Nanobody substitutions against a DUF1841 domain-containing protein

The target was a DUF1841 domain-containing protein from unclassified Candidatus Rokubacteria.

Target sequence: MRYDPEAAPDPVKWLAMTEADRLAVVLRHHRSVKHYAGSPQLHAAIHVTVETQLAERHPAATDAMNRLIADGLRRHEALHAIGSVVAAEMFEIVKSKRTHDPEAYSRKLQSLTATAWRAGDGE

Starting nanobody, numbered sequentially along the chain: QVQLVESGGGLVQAGDSLRVSCAGSGFTFSLALVGWFRQAPGKEREFVASILGGDRTDYADSVRGRFTISRDNAESMMYLQMNSLKPEDTAVYYCAALLLRLGGLSSFSVEMYWGQGTQVTVSS

Backbone model:
């Protein structure tokens, strides 16, 4: 399967892939960017997390994607916006030594807007 | 088997610098958010710093501007450069790693791992 972040992958094919295969196709896409800073593997893992939530029709993630697209973001930009909420949850789990909080996560997704994302320059 | 091993602790004087290191094994280091915690005698373990990627970091207010976290994914290492050390920085310093699990029904699952700690003592 070839991954293009601007086109939603077929959910049946995506969910049938192993996690290693999902990571591999996302990494292949991101390796084309010469100035990728930080951890390309962790960035790709966050992409895989968001794409899997969308393929499983996670309510808050799906609503955020639809809203961000309607507000004019490209799909790849919207993936980064949703991915920033995944990253924020990871930082909070570490800082507070707590487990994942699905309701807090969903509330942060519900508060995403294209305007706020563009003003922050994205991830 | 996930392992985190701290090193580089020791006894220093107030105002000195010290660098502590963490080596990770048994997992893909680059897939983790990694960080440092510390525990002073009689106190609870507290957050010091964490790093996701190059410039994506977080610091406790008490160390901001004095401590710098960094990572070397090729060597599976994380570092904490501690400058302008104070007696209040005396603690056992623990390495921590949060791994993003990509499997299962829920796509958001994480696991947290801890090292054994390294002692840092700052004398006045």
């Amino acid at each position: 399967m070839r991954y293009d972040p601007e086109a939603a992958p077929d959910p049946v094919k995506w969910l049938a892939m192993t996690e290693a295969d999902r990571l591999a196709v996302v990494l292949r896409h991101h390796r084309s960017v010469k100035h990728y800073a930080g951890s390309p593997q962790l960035h790709a893992a966050i992409h895989v997390t968001v794409e899997t939530q969308l393929a499983e029709r996670h309510p808050a993630a799906t609503d955020a994607m639809n809203r961000l697209i309607a507000d004019g973001l490209r799909r790849h930009e919207a993936l980064h916006a949703i991915g920033s909420v995944v990253a924020a949850e990871m930082f909070e789990i570490v800082k507070s030594k707590r487990t994942h909080d699905p309701e807090a996560y969903s509330r942060k997704l519900q508060s995403l807007t294209a305007t706020a994302w563009r003003a922050g320059d994205g991830e | 088997q996930v392992q985190l091993v701290e090193s580089g602790g020791g006894l220093v004087q107030a105002g000195d610098s010290l660098r502590v290191s963490c080596a990770g094994s048994g997992f893909t280091f680059s897939l983790a958010l990694v960080g440092w915690f510390r525990q002073a005698p009689g106190k609870e373990r507290e957050f010091v710093a964490s790093i996701l990627g190059g410039d994506r970091t977080d610091y406790a207010d008490s160390v901001r501007g004095r401590f710098t976290i960094s990572r070397d994914n090729a060597e599976s290492m994380m570092y904490l450069q501690m400058n302008s050390l104070k007696p209040e920085d005396t603690a056992v310093y623990y390495c921590a790693a949060l791994l993003l699990r990509l499997g299962g029904l829920s796509s958001f699952s994480v696991e947290m791992y801890w090292g054994q700690g390294t002692q840092v003592t700052v004398s006045s």

All structures and binding effects described here came from computation, and none was measured.

The first mutant was D58W, in CDR2, where Asp58 lay against the target's Phe91 and formed a salt bridge with its Lys95. The predicted call was greatly reduced binding. The complex could no longer be modelled reliably. Tryptophan cannot pair with lysine as a carboxylate does, and its bulk may also have been hard to accommodate.

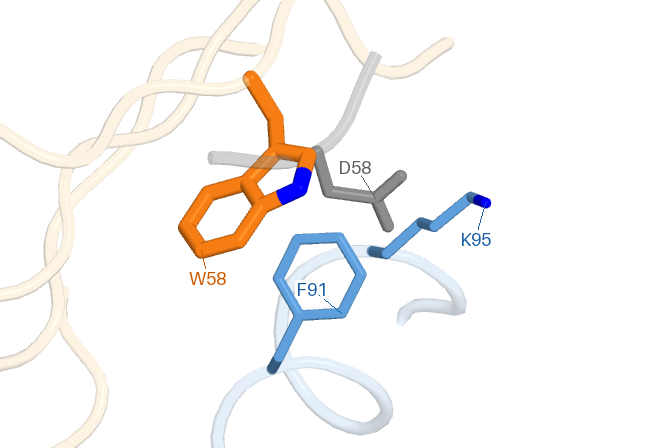
D58W beside the target's Phe91 and Lys95, with the old side chain in gray, the new one in orange and target residues in blue. The close-ups each come from a single predicted structure, whose polar contacts are dashed; only those that persist from model to model count as bonds in the text.

G53L added a side chain in CDR2, where Gly53 only grazed the target's loop residues Gly38 and Ser39. Computed binding was much weaker than for the starting design. No dependable pose emerged, so the cause was uncertain, but leucine may have lacked room or disfavored a backbone shape open to glycine.

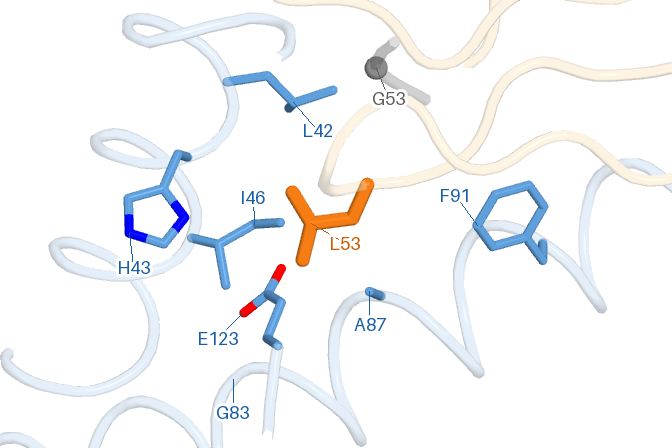
G53L laid onto the earlier pose, near target residues including Leu42, Ile46, Ala87 and Phe91.

S106G+F108Y altered CDR3. Ser106 brushed the target's Glu56, while Phe108 nestled among its Val86, Glu89, His100 and Tyr105. Against the baseline, still the starting design, this mutant was predicted to be far worse. Tyr108 hydrogen-bonded to the target's His100 and reached Gln53 but left Val86 and Glu89, and the binder's Leu100, Leu102 and Ser107 also shed contacts. The added hydroxyl may have displaced the ring, or glycine may have loosened the loop.

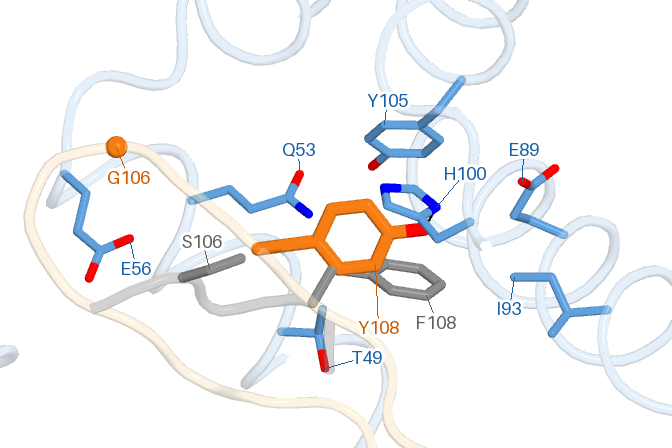
S106G+F108Y, with target residues including Gln53, Glu56, Glu89, His100 and Tyr105.

L31I+L105T changed Leu31 in CDR1, which rested on the target's Gln41, and Leu105 in CDR3, which skimmed its Glu56. According to the model, the pair likely enhanced binding, and it became the baseline. Ile31 met the target's Leu42 and Ala45 as well as Gln41, suggesting that its branching suited this helix. Thr105 stayed peripheral, while the neighboring Ser106 gained a backbone hydrogen bond to the target's Glu56. This mutant alone could not apportion the credit.

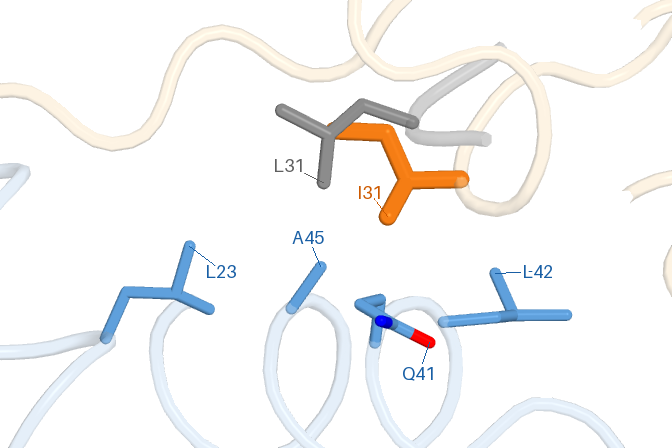
L31I, with the target's Leu23, Gln41, Leu42 and Ala45.

In G53L+L98R, Gly53 had been in faint contact with the target's Leu42, and Leu98 of CDR3 had covered its Met90, Ile93 and Val94. Predicted binding suffered badly, and the nanobody could not be placed with confidence. Arginine would bring a charge onto a hydrophobic patch, but G53L had already been damaging alone, so the cost of L98R remained unknown.

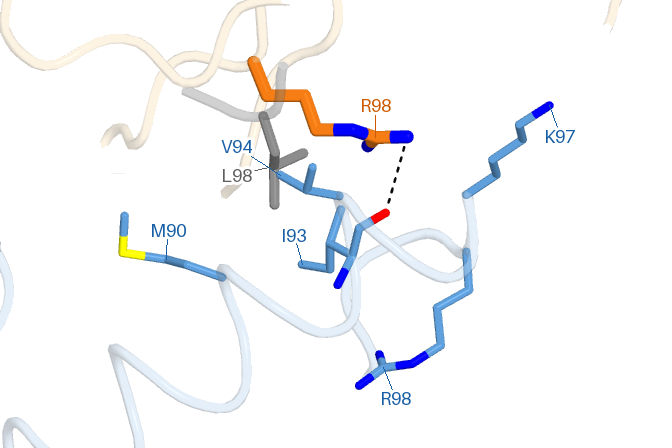
L98R, with the target's Met90, Ile93, Val94, Lys97 and Arg98.

L33I+L102R replaced two interface leucines. Leu33 in CDR1 touched the target's Met90, Phe91 and Val94. Leu102 in CDR3 touched its Glu19, Ala45 and Val48, with a backbone hydrogen bond to Glu19. The mutant showed a large loss in predicted affinity. Ile33 no longer reached Phe91, and Arg102 gave up the leucine's contacts to lie by the target's Thr52, close to its Arg22. Charge repulsion and poorer hydrophobic packing were both plausible causes.

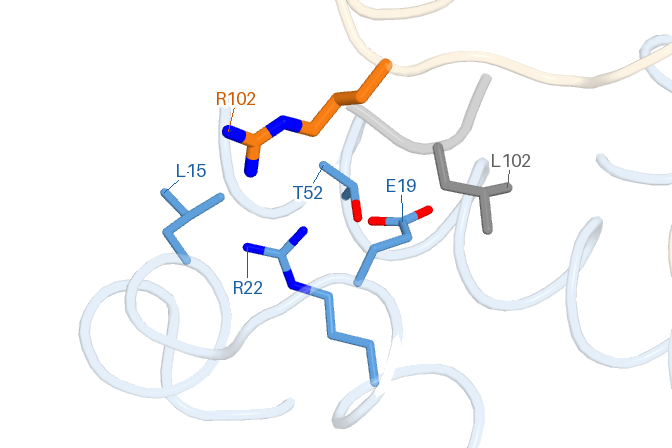
L102R with the old binder laid onto the new pose, showing the target's Leu15, Glu19, Arg22 and Thr52.

S50E+Y59H involved two CDR2 residues with only marginal contacts, Ser50 to the target's Phe91 and Val94, and Tyr59 to its Lys95. The prediction was a sharp drop in binding. There was no trustworthy pose to inspect. Glutamate may have been too large and polar beside Phe91 and Val94, though the histidine could also have contributed.

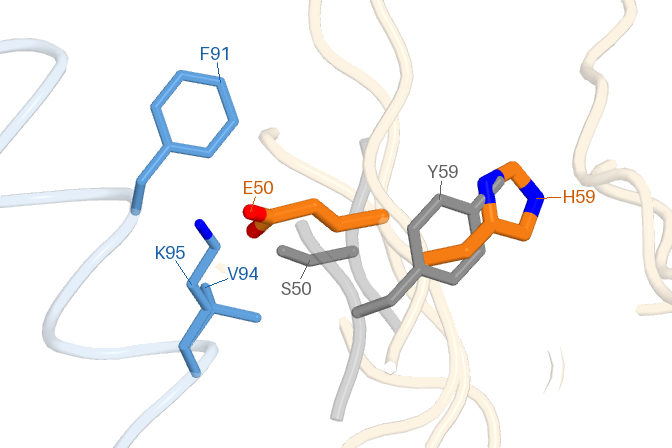
S50E+Y59H, with the target's Phe91, Val94 and Lys95.

D58E+T105K lengthened Asp58, which contacted the target's Phe91 and Lys95, and replaced Thr105, which lightly touched its Thr52 and Glu56. Binding was computed to be weaker. Glu58 kept Phe91 but lost the salt bridge to Lys95 and approached the target's like-charged Glu92, while Lys105 settled against the target's Glu56. As with D58W, losing the salt bridge was a likely cost, suggesting that reach mattered along with charge, although the two substitutions were not separated.

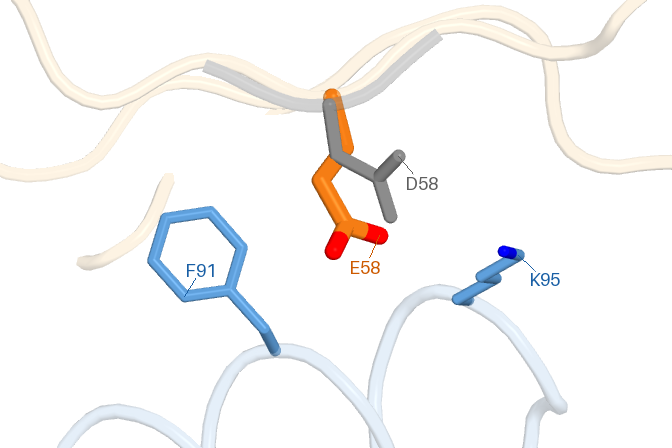
D58E, with the target's Phe91 and Lys95.

G54E put an acidic side chain in CDR2, where Gly54 had no consistent contact with the target. The mutant was predicted to bind better than the baseline and replaced it. Glu54 leaned on the target's loop at Gly38. Elsewhere, the binder's Leu102 picked up the target's Leu23, and Trp114 lost contact with the target's Lys97. No salt bridge appeared, so the benefit may have come from extra contact surface or a small shift in seating.

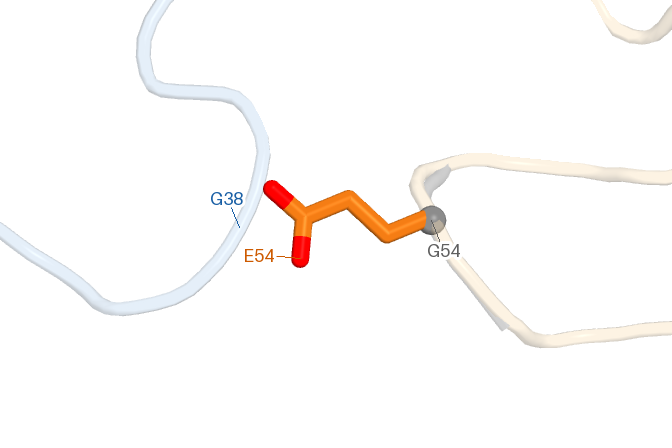
G54E, with the target's Gly38.

G53Y placed an aromatic ring at Gly53, which still just brushed the target's Leu42. The model indicated that this likely diminished binding severely. As with leucine there, it offered no reliable complex. Both results fitted a position that needed glycine's small size or backbone freedom.

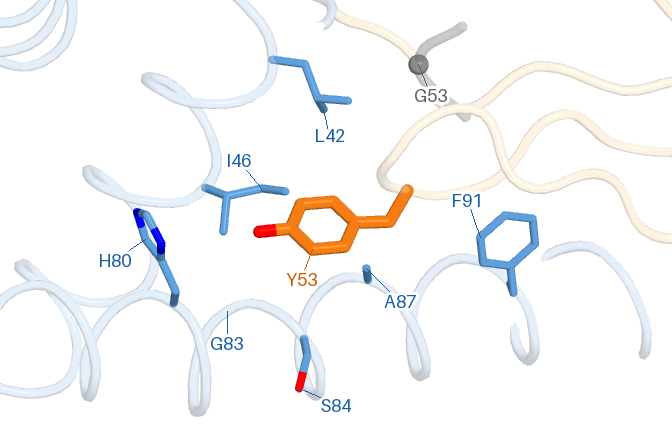
G53Y laid onto the earlier pose, near target residues including Leu42, Ile46, Ala87 and Phe91.

L102G removed a side chain that sat among the target's Glu19, Leu23, Ala45 and Val48, at a position whose backbone hydrogen-bonded to Glu19 and Arg22. Modelled binding suffered. Gly102 retained only the bond to Glu19. Backbone hydrogen bonds from the binder's Gly104 to the target's Arg22, and from Ser106 and Ser107 to the target's Glu56, also disappeared. The leucine probably both filled a hydrophobic hollow and steadied the rest of CDR3.

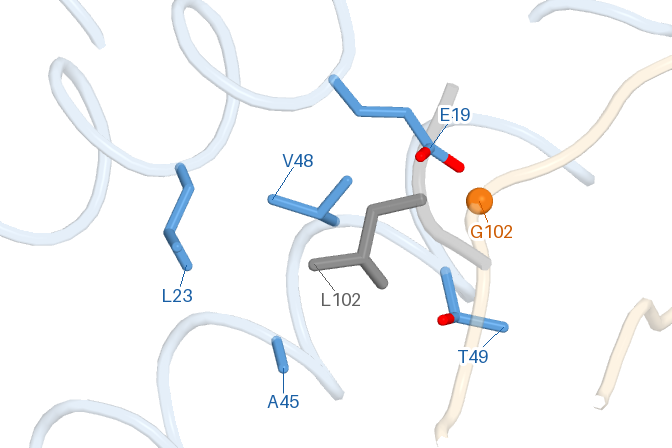
L102G, with the target's Glu19, Leu23, Ala45, Val48 and Thr49.

L52F enlarged Leu52 in CDR2, which fitted against the target's Leu42, Ala87 and Phe91. The result was a large loss in predicted affinity. Phe52 kept those partners and added the target's Ile46 and Met90, so the contacts did not explain the outcome. The rigid ring may have crowded a site that leucine already filled.

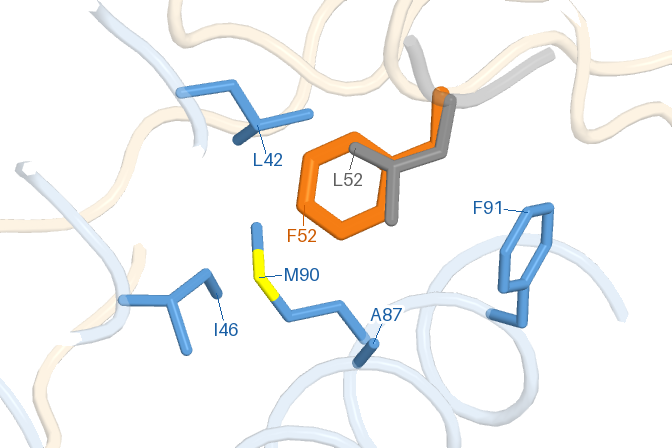
L52F, with the target's Leu42, Ile46, Ala87, Met90 and Phe91.

L102R+G104E put charges at Leu102, seated among the target's Glu19, Leu23, Ala45 and Val48, and at Gly104, whose backbone hydrogen-bonded to the target's Arg22. The predicted call was much poorer binding. Neither new residue held a lasting contact, and the binder's Leu100 and Ser106 lost their links to the target's Ala45 and Glu56, respectively. Glu104 found no pairing with Arg22. The result fitted a need for leucine at position 102, though G104E may have shared the blame.

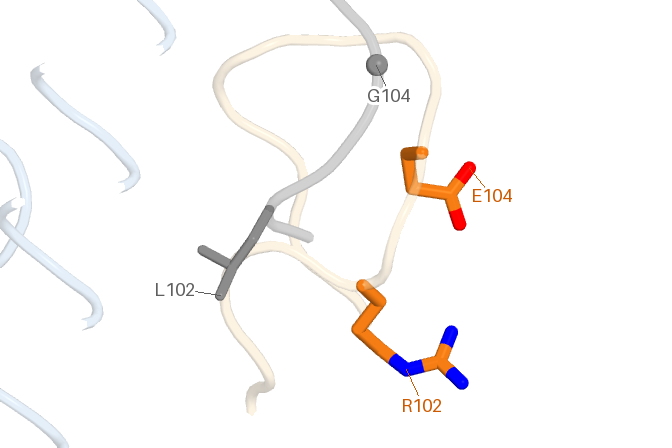
L102R+G104E with the old binder laid onto the new pose, where no target residue was close enough to draw.

I31L restored the original residue in place of Ile31, which touched the target's Gln41, Leu42 and Ala45. Computed binding was weaker. Leu31 again reached only Gln41. This single substitution showed that isoleucine was favored in its own right, probably because branching nearer the backbone brought nonpolar surface against Leu42 and Ala45.

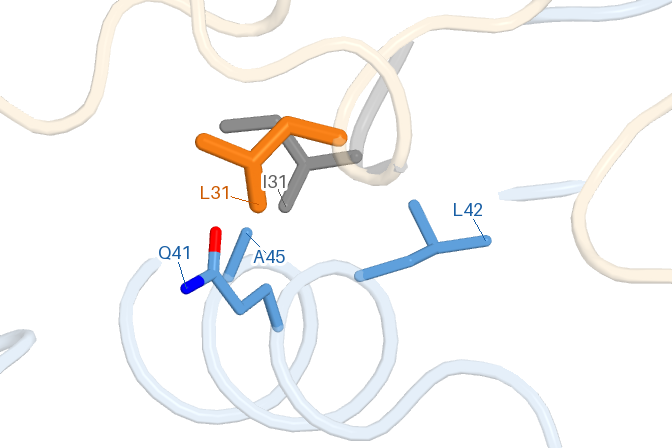
I31L, with the target's Gln41, Leu42 and Ala45.

E111D shortened Glu111, a CDR3 residue with no persistent target contact. Relative to the baseline, predicted binding was better, and the substitution was kept. Asp111 did not engage the target either, but the binder's Leu100 gained contact with the target's Val86. Any benefit was presumably indirect, perhaps through the shape of the loop.

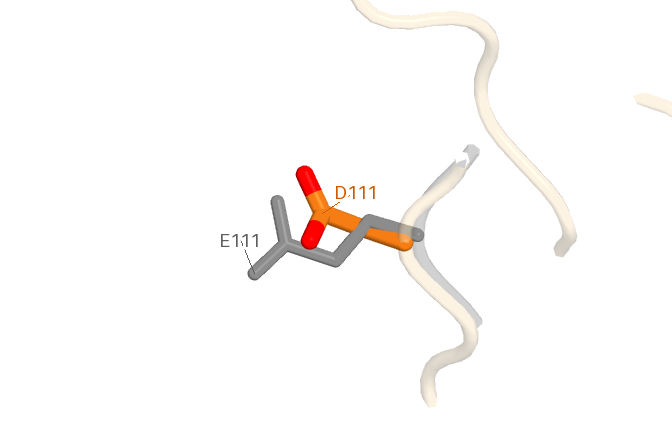
E111D, with no target residue close enough to draw.

The best design overall carried L31I+G54E+L105T+E111D and was predicted to bind far better than the starting nanobody, with a confidently modelled interface.

Final sequence: QVQLVESGGGLVQAGDSLRVSCAGSGFTFSIALVGWFRQAPGKEREFVASILGEDRTDYADSVRGRFTISRDNAESMMYLQMNSLKPEDTAVYYCAALLLRLGGTSSFSVDMYWGQGTQVTVSS

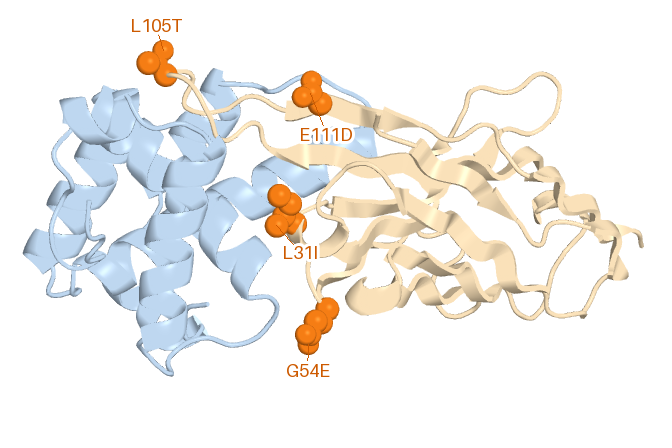
The whole final complex, with the target in pale blue, the binder in pale orange and the side chains that differ from the start as orange spheres.

The predictions favored hydrophobic coverage of the target's helical surface at Met90, Phe91, Ile93 and Val94. The binder supplied it through Leu33, Leu52, Leu98 and Leu100, with framework Phe37 and Phe47 alongside and Phe108 reaching the target's Val86, His100 and Tyr105. Shape mattered where it was tested singly. Isoleucine beat leucine at position 31, facing the target's Leu42 and Ala45. Leucine beat phenylalanine at 52, and beat glycine at 102, facing the target's Leu23 and Val48.

Around this core, the predictions favored a short acidic side chain at binder position 58 for the target's Lys95, glutamate at 54 by its Gly38, and aspartate at 111. They also favored a CDR3 whose backbone could hydrogen-bond to the target's Arg22, Gln53 and Glu56. The clearest things to avoid were bulk at binder positions 52, 53 and 58 and removal of the Leu102 side chain. Charged residues at 50, 98, 102 and 104, and tyrosine at 108, also fared poorly in the predictions, though each was tested only alongside another substitution.